Side-chain replacements in a minibinder against a Holliday junction resolvase

The starting design was a 64-residue minibinder that set its first strand and first helix against a Holliday junction resolvase from Paracoccaceae.

Target sequence: MKDRSAIGRRNRAKGAELEREVAAALFDLTGIAFRRNLRQCQDSGWGDLVTDDPAWPFSIECKRRSAGTGCADDWRAQAAASARKAGQLPVVVYRFDRRPIRCALPLGAIRAAFGDGGAAPPEEWVECSLDGLAYLAREIMAVPGIAGIEGAAP

Starting binder sequence: PEGLEDPFDISVIAEEDEGIDEYLYRVYYEIKSLLEGKGLTVIPEKDPDDPHILNIYVYAPKKQ

This is the structural model for those sequences.
């Protein structure tokens, strides 16, 4: 009979490990320091990894599970809600056992990086690697006067 | 290739079992329009293992 306390500890450890791994990778890719957000209430408008750099455009939700087929609908909805409160773009960074880290984000993030700006409905989501996320973030941060879709009312 | 920066890739994933290619290419054409408008090269490739996935490889031109 499996010890349910030990199972819970492993699951929390895997989630913390993912957050630390993502923060380290993003620092290596962008030079931006992230810290784990230990406050878990989503009504504060913050995701799981936060930075003091005000130009960073993404609200990051991290999900770690043993198995699955992709980015769950409720993960995307949670990320979108947090991003709206923060005035940022949502991203779900997720990993299943023995699978690579994947980043799910709305098509609006592509528009923010390469288009004329403006918010887009988040009905269409795409995926990329952490390298891709860093690339998109740097392109968005390079746009004068538009740091993501922060303050998305023009 | 010397004219292109290292690529990043985007995966479009169709969640429904109907209209898979219609969804994949609709999203692809929007991405293509945005990225080619900025001078980027986009190359789509159906995932060899999953018909619900379209991989899009994105290359930036070398700065002059």
């Amino acid at each position: 009979m499996k010890d349910r306390s030990a199972i819970g500890r492993r699951n929390r450890a895997k989630g913390a490990e993912l957050e630390r791994e993502v923060a380290a990778a993003l620092f290596d890719l962008t030079g931006i320091a992230f810290r784990r957000n230990l406050r878990q209430c989503q009504d504060s408008g913050w995701g799981d990894l936060v930075t003091d750099d005000p130009a960073w455009p993404f609200s990051i939700e991290c999900k770690r599970r043993s198995a699955g087929t992709g980015c769950a609908d409720d993960w995307r909805a949670q990320a979108a809600a947090s991003a709206r409160k923060a005035g940022q773009l949502p991203v779900v960074v997720y990993r299943f056992d023995r699978r690579p880290i994947r980043c799910a984000l709305p098509l609006g993030a592509i528009r923010a990086a390469f288009g004329d700006g403006g918010a887009a409905p988040p009905e269409e989501w795409v995926e990329c690697s952490l390298d891709g996320l860093a690339y998109l973030a740097r392109e968005i941060m390079a746009v004068p006067g538009i740091a993501g879709i922060e303050g998305a009312a023009p | 290739p010397e004219g292109l920066e290292d690529p990043f890739d985007i995966s479009v994933i169709a969640e429904e079992d109907e209209g898979i290619d219609e969804y994949l290419y609709r999203v692809y054409y929007e991405i293509k329009s945005l990225l080619e408008g900025k001078g980027l090269t986009v190359i789509p490739e159906k995932d060899p293992d999953d018909p619900h996935i379209l991989n899009i490889y994105v290359y930036a031109p070398k700065k002059q």

All structures and effects on binding were computed, and none was measured. Residues below belong to the binder unless marked as the target's.

The first strand paired with a target strand through a backbone hydrogen bond between S11 and target E127. Along it, F8 lay against target G132 and Y135, I10 against target V126, and I13 against target E127. On the helix, V27, E30 and I31 gathered around target L107, and L34 met target I110 and R111. R26 and E30 formed salt bridges with target E124 and R111, respectively. L35, K38 and the loop residue L40 shared target F114.

The L35A/I43M variant gained predicted affinity over the start and became the running best. A35, in the helix, still touched target F114 despite its smaller size, while position 43, on the second strand, had no lasting contact before or after. K38 gained a salt bridge with target E139. Trimming L35 may have let the helix settle differently, but neither replacement was tested alone.

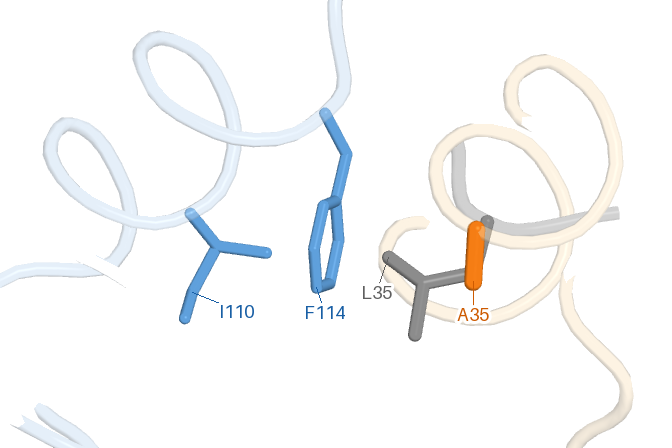
L35A beside target I110 and F114, with the old side chain in gray, the new one in orange and target residues in blue. Throughout, dashed lines are the polar contacts of just the one model drawn; the text counts only contacts that most of the models share.

For S11H/R26L, the computed change in binding was a decrease, and the pair was dropped. H11 kept the backbone bond to target E127 and leaned on target R102, but L26 gave up the salt bridge to target E124 with nothing in return. Losing that charge pair was a plausible cause, though the histidine may also have contributed.

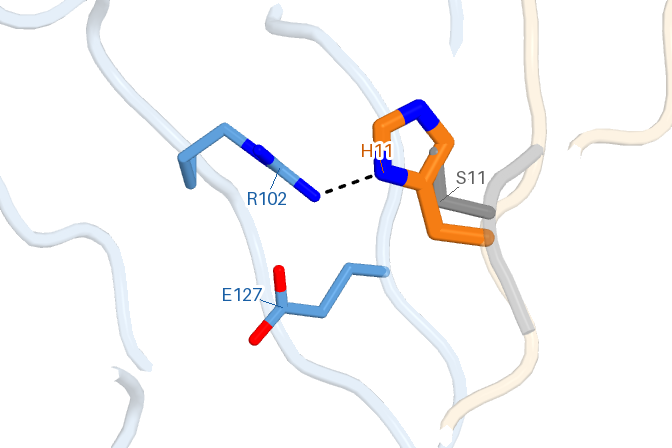
S11H with target R102 and E127.

The E15N variant was predicted to bind about as strongly as the running best and was not kept. In its loop, E15 had formed a salt bridge with target R76 while lying near the like charge of target D73. Neutral asparagine engaged neither, so the lost attraction and the relieved repulsion may have cancelled.

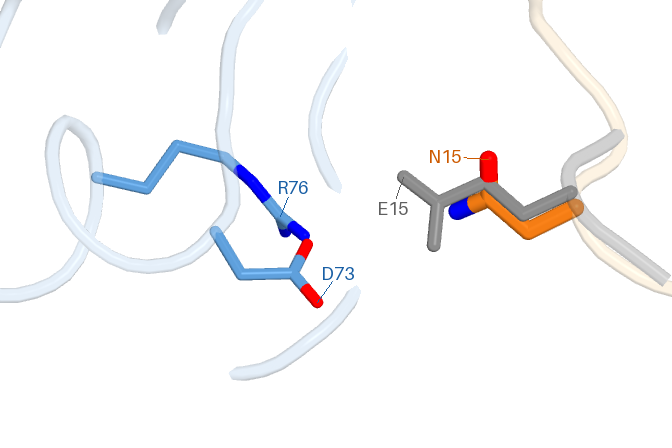
E15N with target D73 and R76.

When the binder was modified through Y23K/V27L/L40F, its modelled affinity fell, and the running best stood. K23 only grazed target E124, where tyrosine had rested, and L27 met that glutamate instead of target L107. F40 kept target F114 and added target Y135, while F8 reached target L136. Poorer packing along the helix may have outweighed these additions.

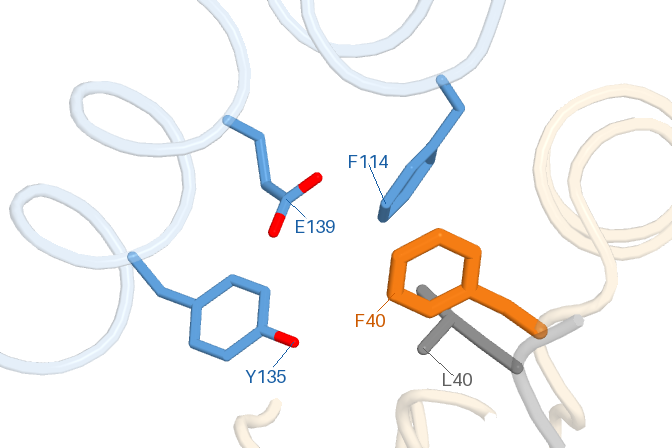
L40F with target F114, Y135 and E139.

The S11A variant roughly kept its predicted affinity and was not carried forward. The hydrogen bond to target E127 survived, as expected for a bond between backbones. The serine hydroxyl appeared to add little in this design.

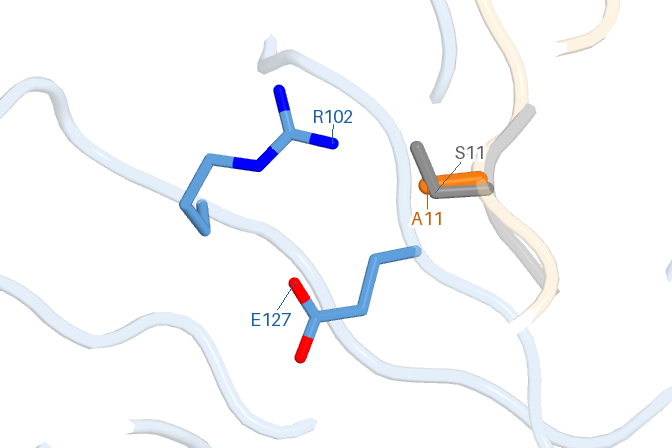
S11A with target R102 and E127.

For F8M/Y23F/E30D, the calculation showed essentially no change in binding, and the running best stayed. Flexible M8 retained target G132 and Y135 and extended to target C128 and L136. F23 lay against target E124 as tyrosine had. The shorter D30 lost both target L107 and the salt bridge with target R111. A gain may have offset a loss, or each replacement may have mattered little.

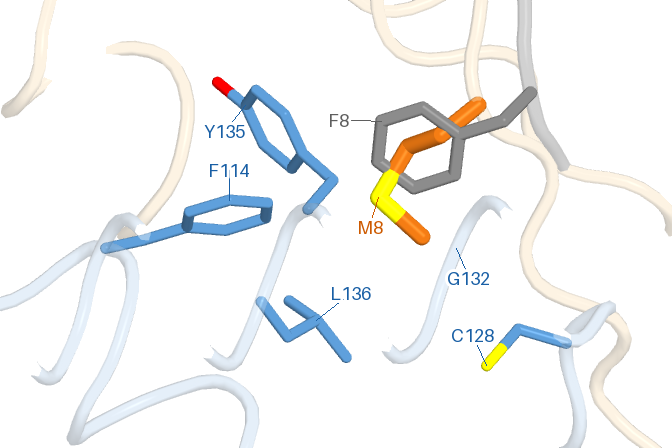
F8M with target F114, C128, G132, Y135 and L136.

The D6Y variant was predicted to bind more strongly and became the running best. Neither aspartate nor tyrosine at this first-strand position held a persistent contact with the target, so direct contacts did not explain the gain. Neighbouring P7 now rested on target Y135, which suggested an indirect effect on how the strand sat.

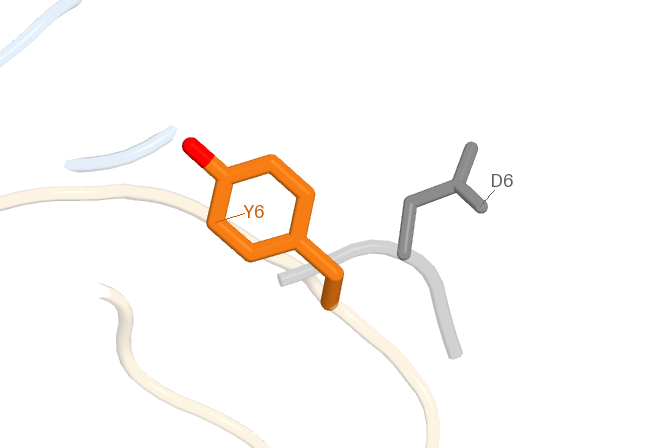
D6Y, with no target residue near enough to be drawn.

With I13N introduced, the binder's computed affinity fell, so isoleucine stayed. I13 had lain against target E127, whereas N13 made no lasting contact. Branched isoleucine favors a strand and can cover the carbon stem of a glutamate, and a small polar amide probably did both jobs less well.

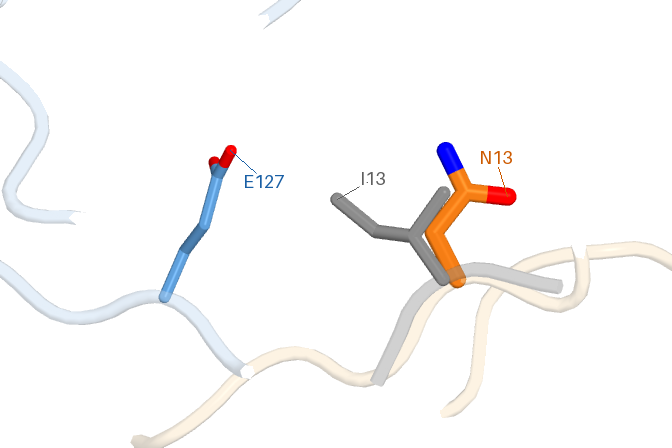
I13N with target E127.

The I13H variant lost predicted affinity and was set aside. Histidine still touched target E127, so contact alone was evidently not enough. Together with the asparagine result, this pointed to isoleucine's shape, hydrophobicity or strand preference as the useful feature.

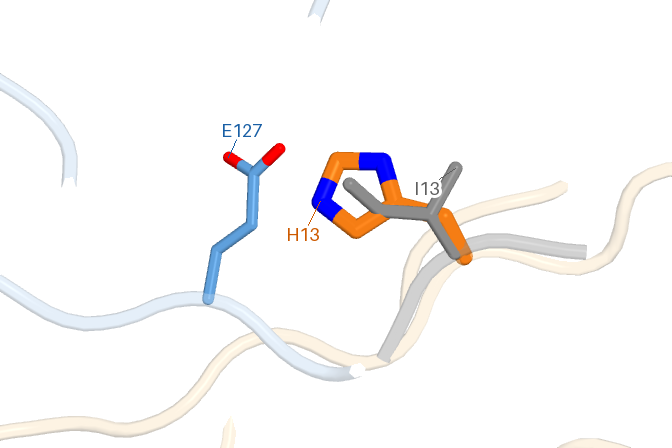
I13H with target E127.

The modelled effect of S11R/E15W/K38F on binding was a decrease, and none of the three was kept. S11 had by now been hydrogen bonding to target R102. R11 placed a positive charge beside that arginine, although it also formed a salt bridge with target E127. W15 traded the salt bridge with target R76 for packing, and F38 touched target E139 as well as F114. Elsewhere, D9 paired with target R102, while E30 left target L107 and neared the like charge of target E124. Repulsion may have contributed, but the causes could not be separated.

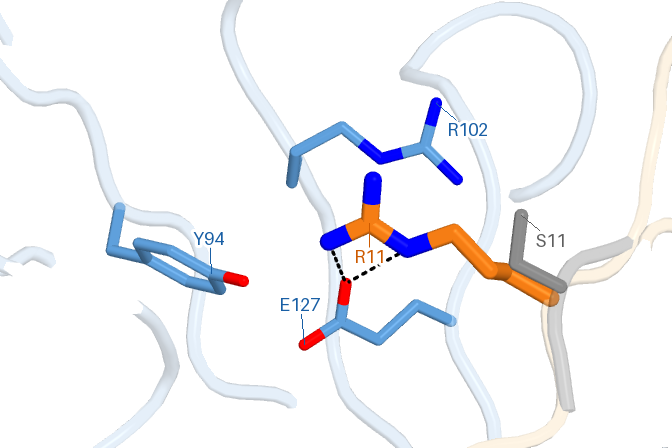
S11R with target Y94, R102 and E127.

The L40A variant was predicted to bind less strongly, and leucine was retained. L40 had reached from its loop to target F114, and alanine fell short. The replacement probably uncovered part of that aromatic ring, unlike alanine at position 35, which had stayed in contact when introduced.

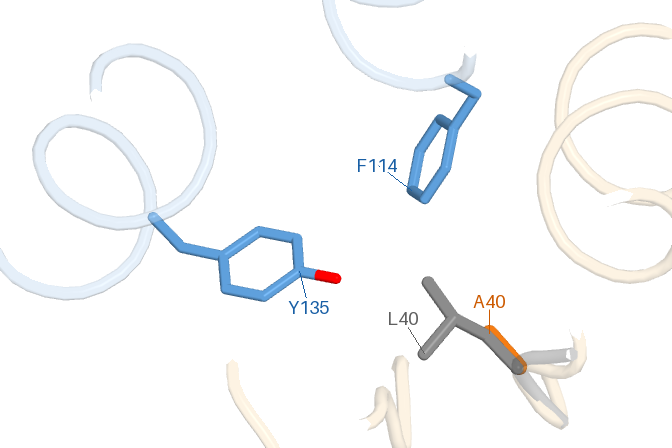
L40A with target F114 and Y135.

Modifying the binder through F8V/I10V lowered its expected affinity, and the design was dropped. V8 still met target G132 and Y135, and V10 still met target V126, but P7 lost its contact with target Y135. The smaller side chains presumably filled this hydrophobic stretch less completely, though the cost of each was unknown.

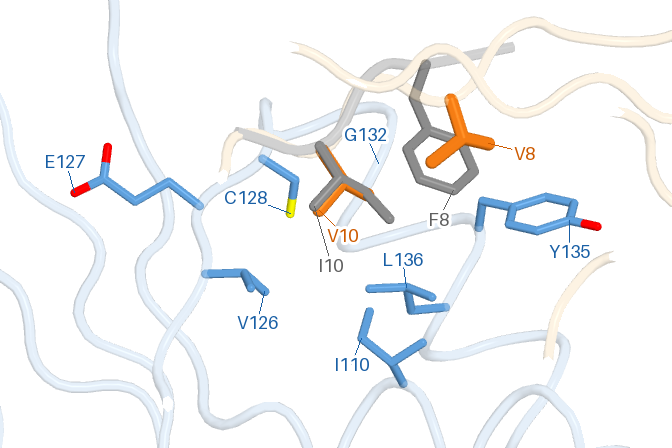
F8V/I10V with target I110, V126, E127, C128, G132, Y135 and L136.

The P7L/V27I/V42T variant gained modelled affinity, and all three replacements joined the running best. L7 lay on target Y135 as proline had. I27 kept target L107 and added target E124, whereas the earlier L27 had exchanged one for the other. Position 42, on the second strand, had no regular target partner in either form. F8 also reached target D131, D9 formed a salt bridge with target R102, and L40 met target Y135, while E30 slipped off target L107. These scattered changes suggested a reseating of the interface that no single replacement could be credited with.

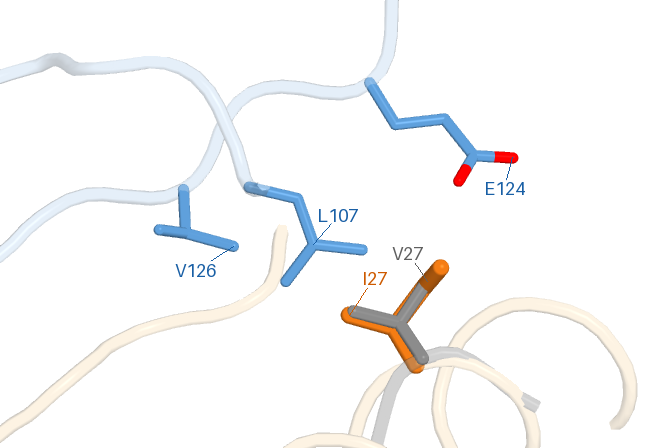
V27I with target L107, E124 and V126.

For S11W/E30W, the predicted change in binding was a decrease, leaving the running best in place. W11 kept the backbone bond and spread over target R102, E127, C128 and S129. W30 covered target L107, I110, R111 and A120 through P122. However, the S11 hydrogen bond to target R102 disappeared, as did the salt bridges from D9, R26 and E30 to target R102, E124 and R111, respectively. Added bulk apparently did not repay the lost polar pairings.

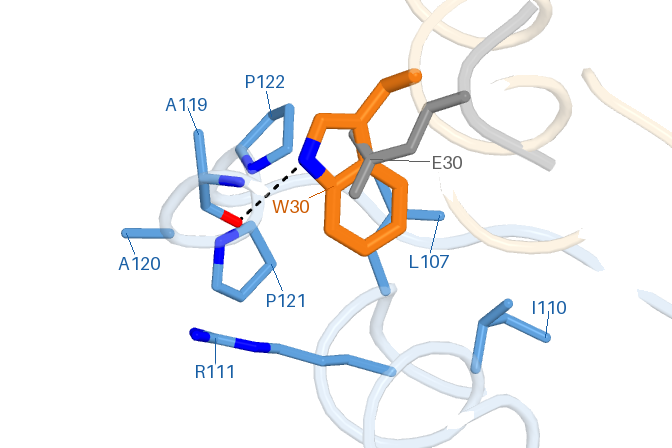
E30W with target L107, I110, R111, A119, A120, P121 and P122.

The E15D variant was computed to bind about as strongly and was not adopted. The shorter acid kept the salt bridge with target R76 and no longer sat close to target D73. That tidier arrangement brought no clear benefit, suggesting, as E15N had, a tolerant loop position.

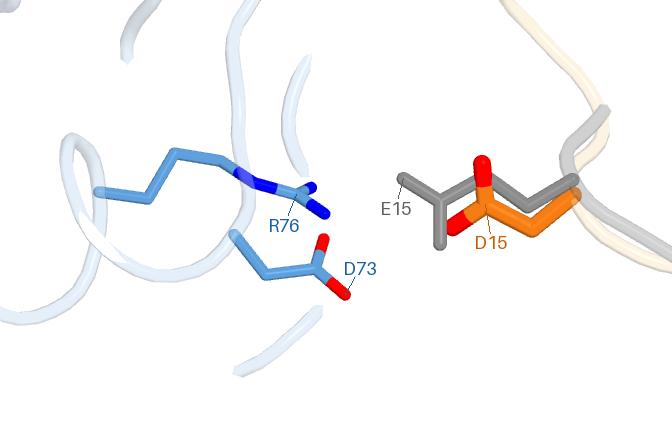
E15D with target D73 and R76.

With E22P/Y29R/M43I introduced, predicted affinity held about steady, and the running best was unchanged. Positions 22 and 29 in the helix and 43 on the second strand made no sustained target contact before or after. Restoring I43 without evident cost hinted that methionine there was dispensable, although its companions could have masked an effect.

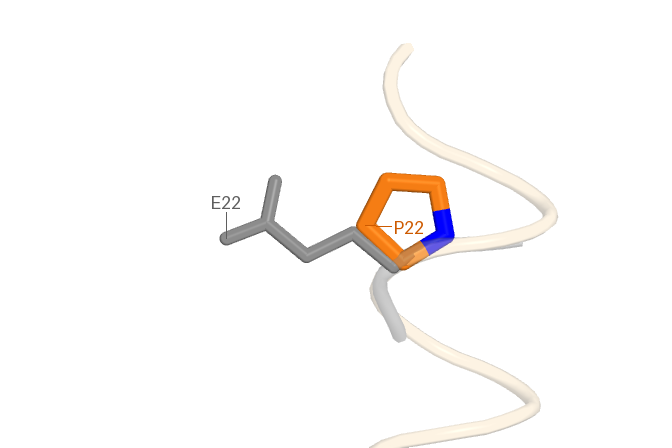
E22P, with no target residue near enough to be drawn.

The F8V/I10N/E30Q variant lost a great deal of predicted affinity and was discarded. V8 kept target G132 and Y135 but lost target D131. N10 left target V126 and only brushed target I110, E127 and C128. Q30 touched target L107 and held target R111 by a hydrogen bond in place of the salt bridge. D9 gained a hydrogen bond to target S129, but I27 lost target L107 and L40 lost target Y135. Since F8V/I10V had cost less, a polar amide in the hydrophobic site at position 10 was a likely contributor, though E30Q and the different parent design left this uncertain.

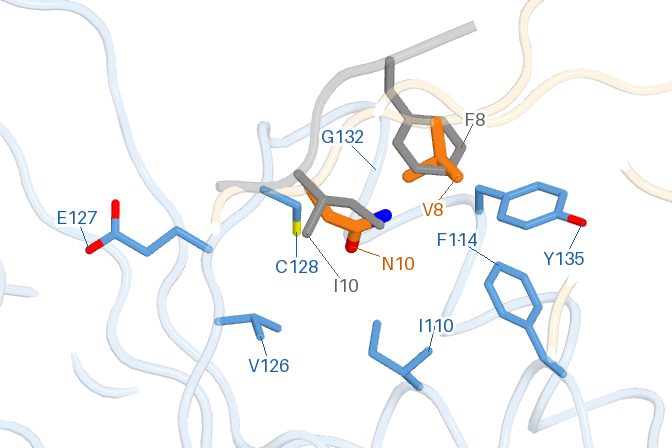
F8V/I10N with target I110, F114, V126, E127, C128, G132 and Y135.

The best design overall carried D6Y/P7L/V27I/L35A/V42T/I43M. It was predicted to bind far better than the start, and its interface was modelled with confidence.

Final binder sequence: PEGLEYLFDISVIAEEDEGIDEYLYRIYYEIKSLAEGKGLTTMPEKDPDDPHILNIYVYAPKKQ

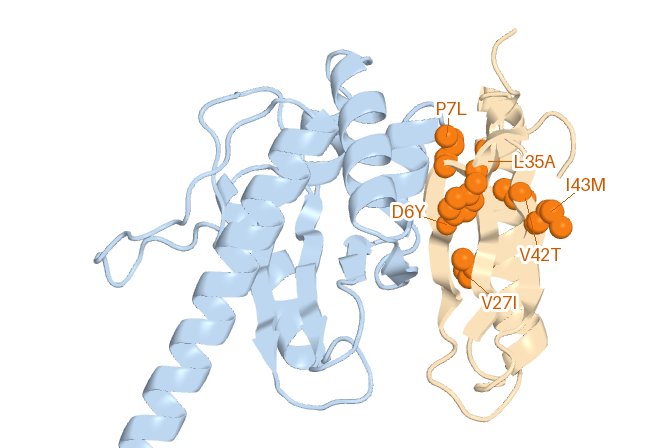
The whole final complex, with the target in pale blue, the binder in pale orange and side chains that differ from the start as orange spheres.

Taken together, the predictions favored a binder strand paired with the backbone of target E127 and lined with substantial hydrophobic side chains: phenylalanine or perhaps methionine at 8 against target G132 and Y135, isoleucine at 10 against target V126, and isoleucine at 13 against target E127. They also favored hydrophobic cover for target L107 and F114, supplied by I27, I31, L34 and L40. Tyrosine at 6 helped without a direct contact, while L7, I27 and A35 were supported only in combinations.

Around that core, the favored design kept a small residue at 11 and salt bridges from D9, R26 and E30 to target R102, E124 and R111. Position 15 accepted either acid or asparagine. The predictions argued against shrinking L40, shrinking F8 and I10 together, placing polar residues at 13 and probably 10, and adding bulk at 11 or 30 at the expense of polar pairings.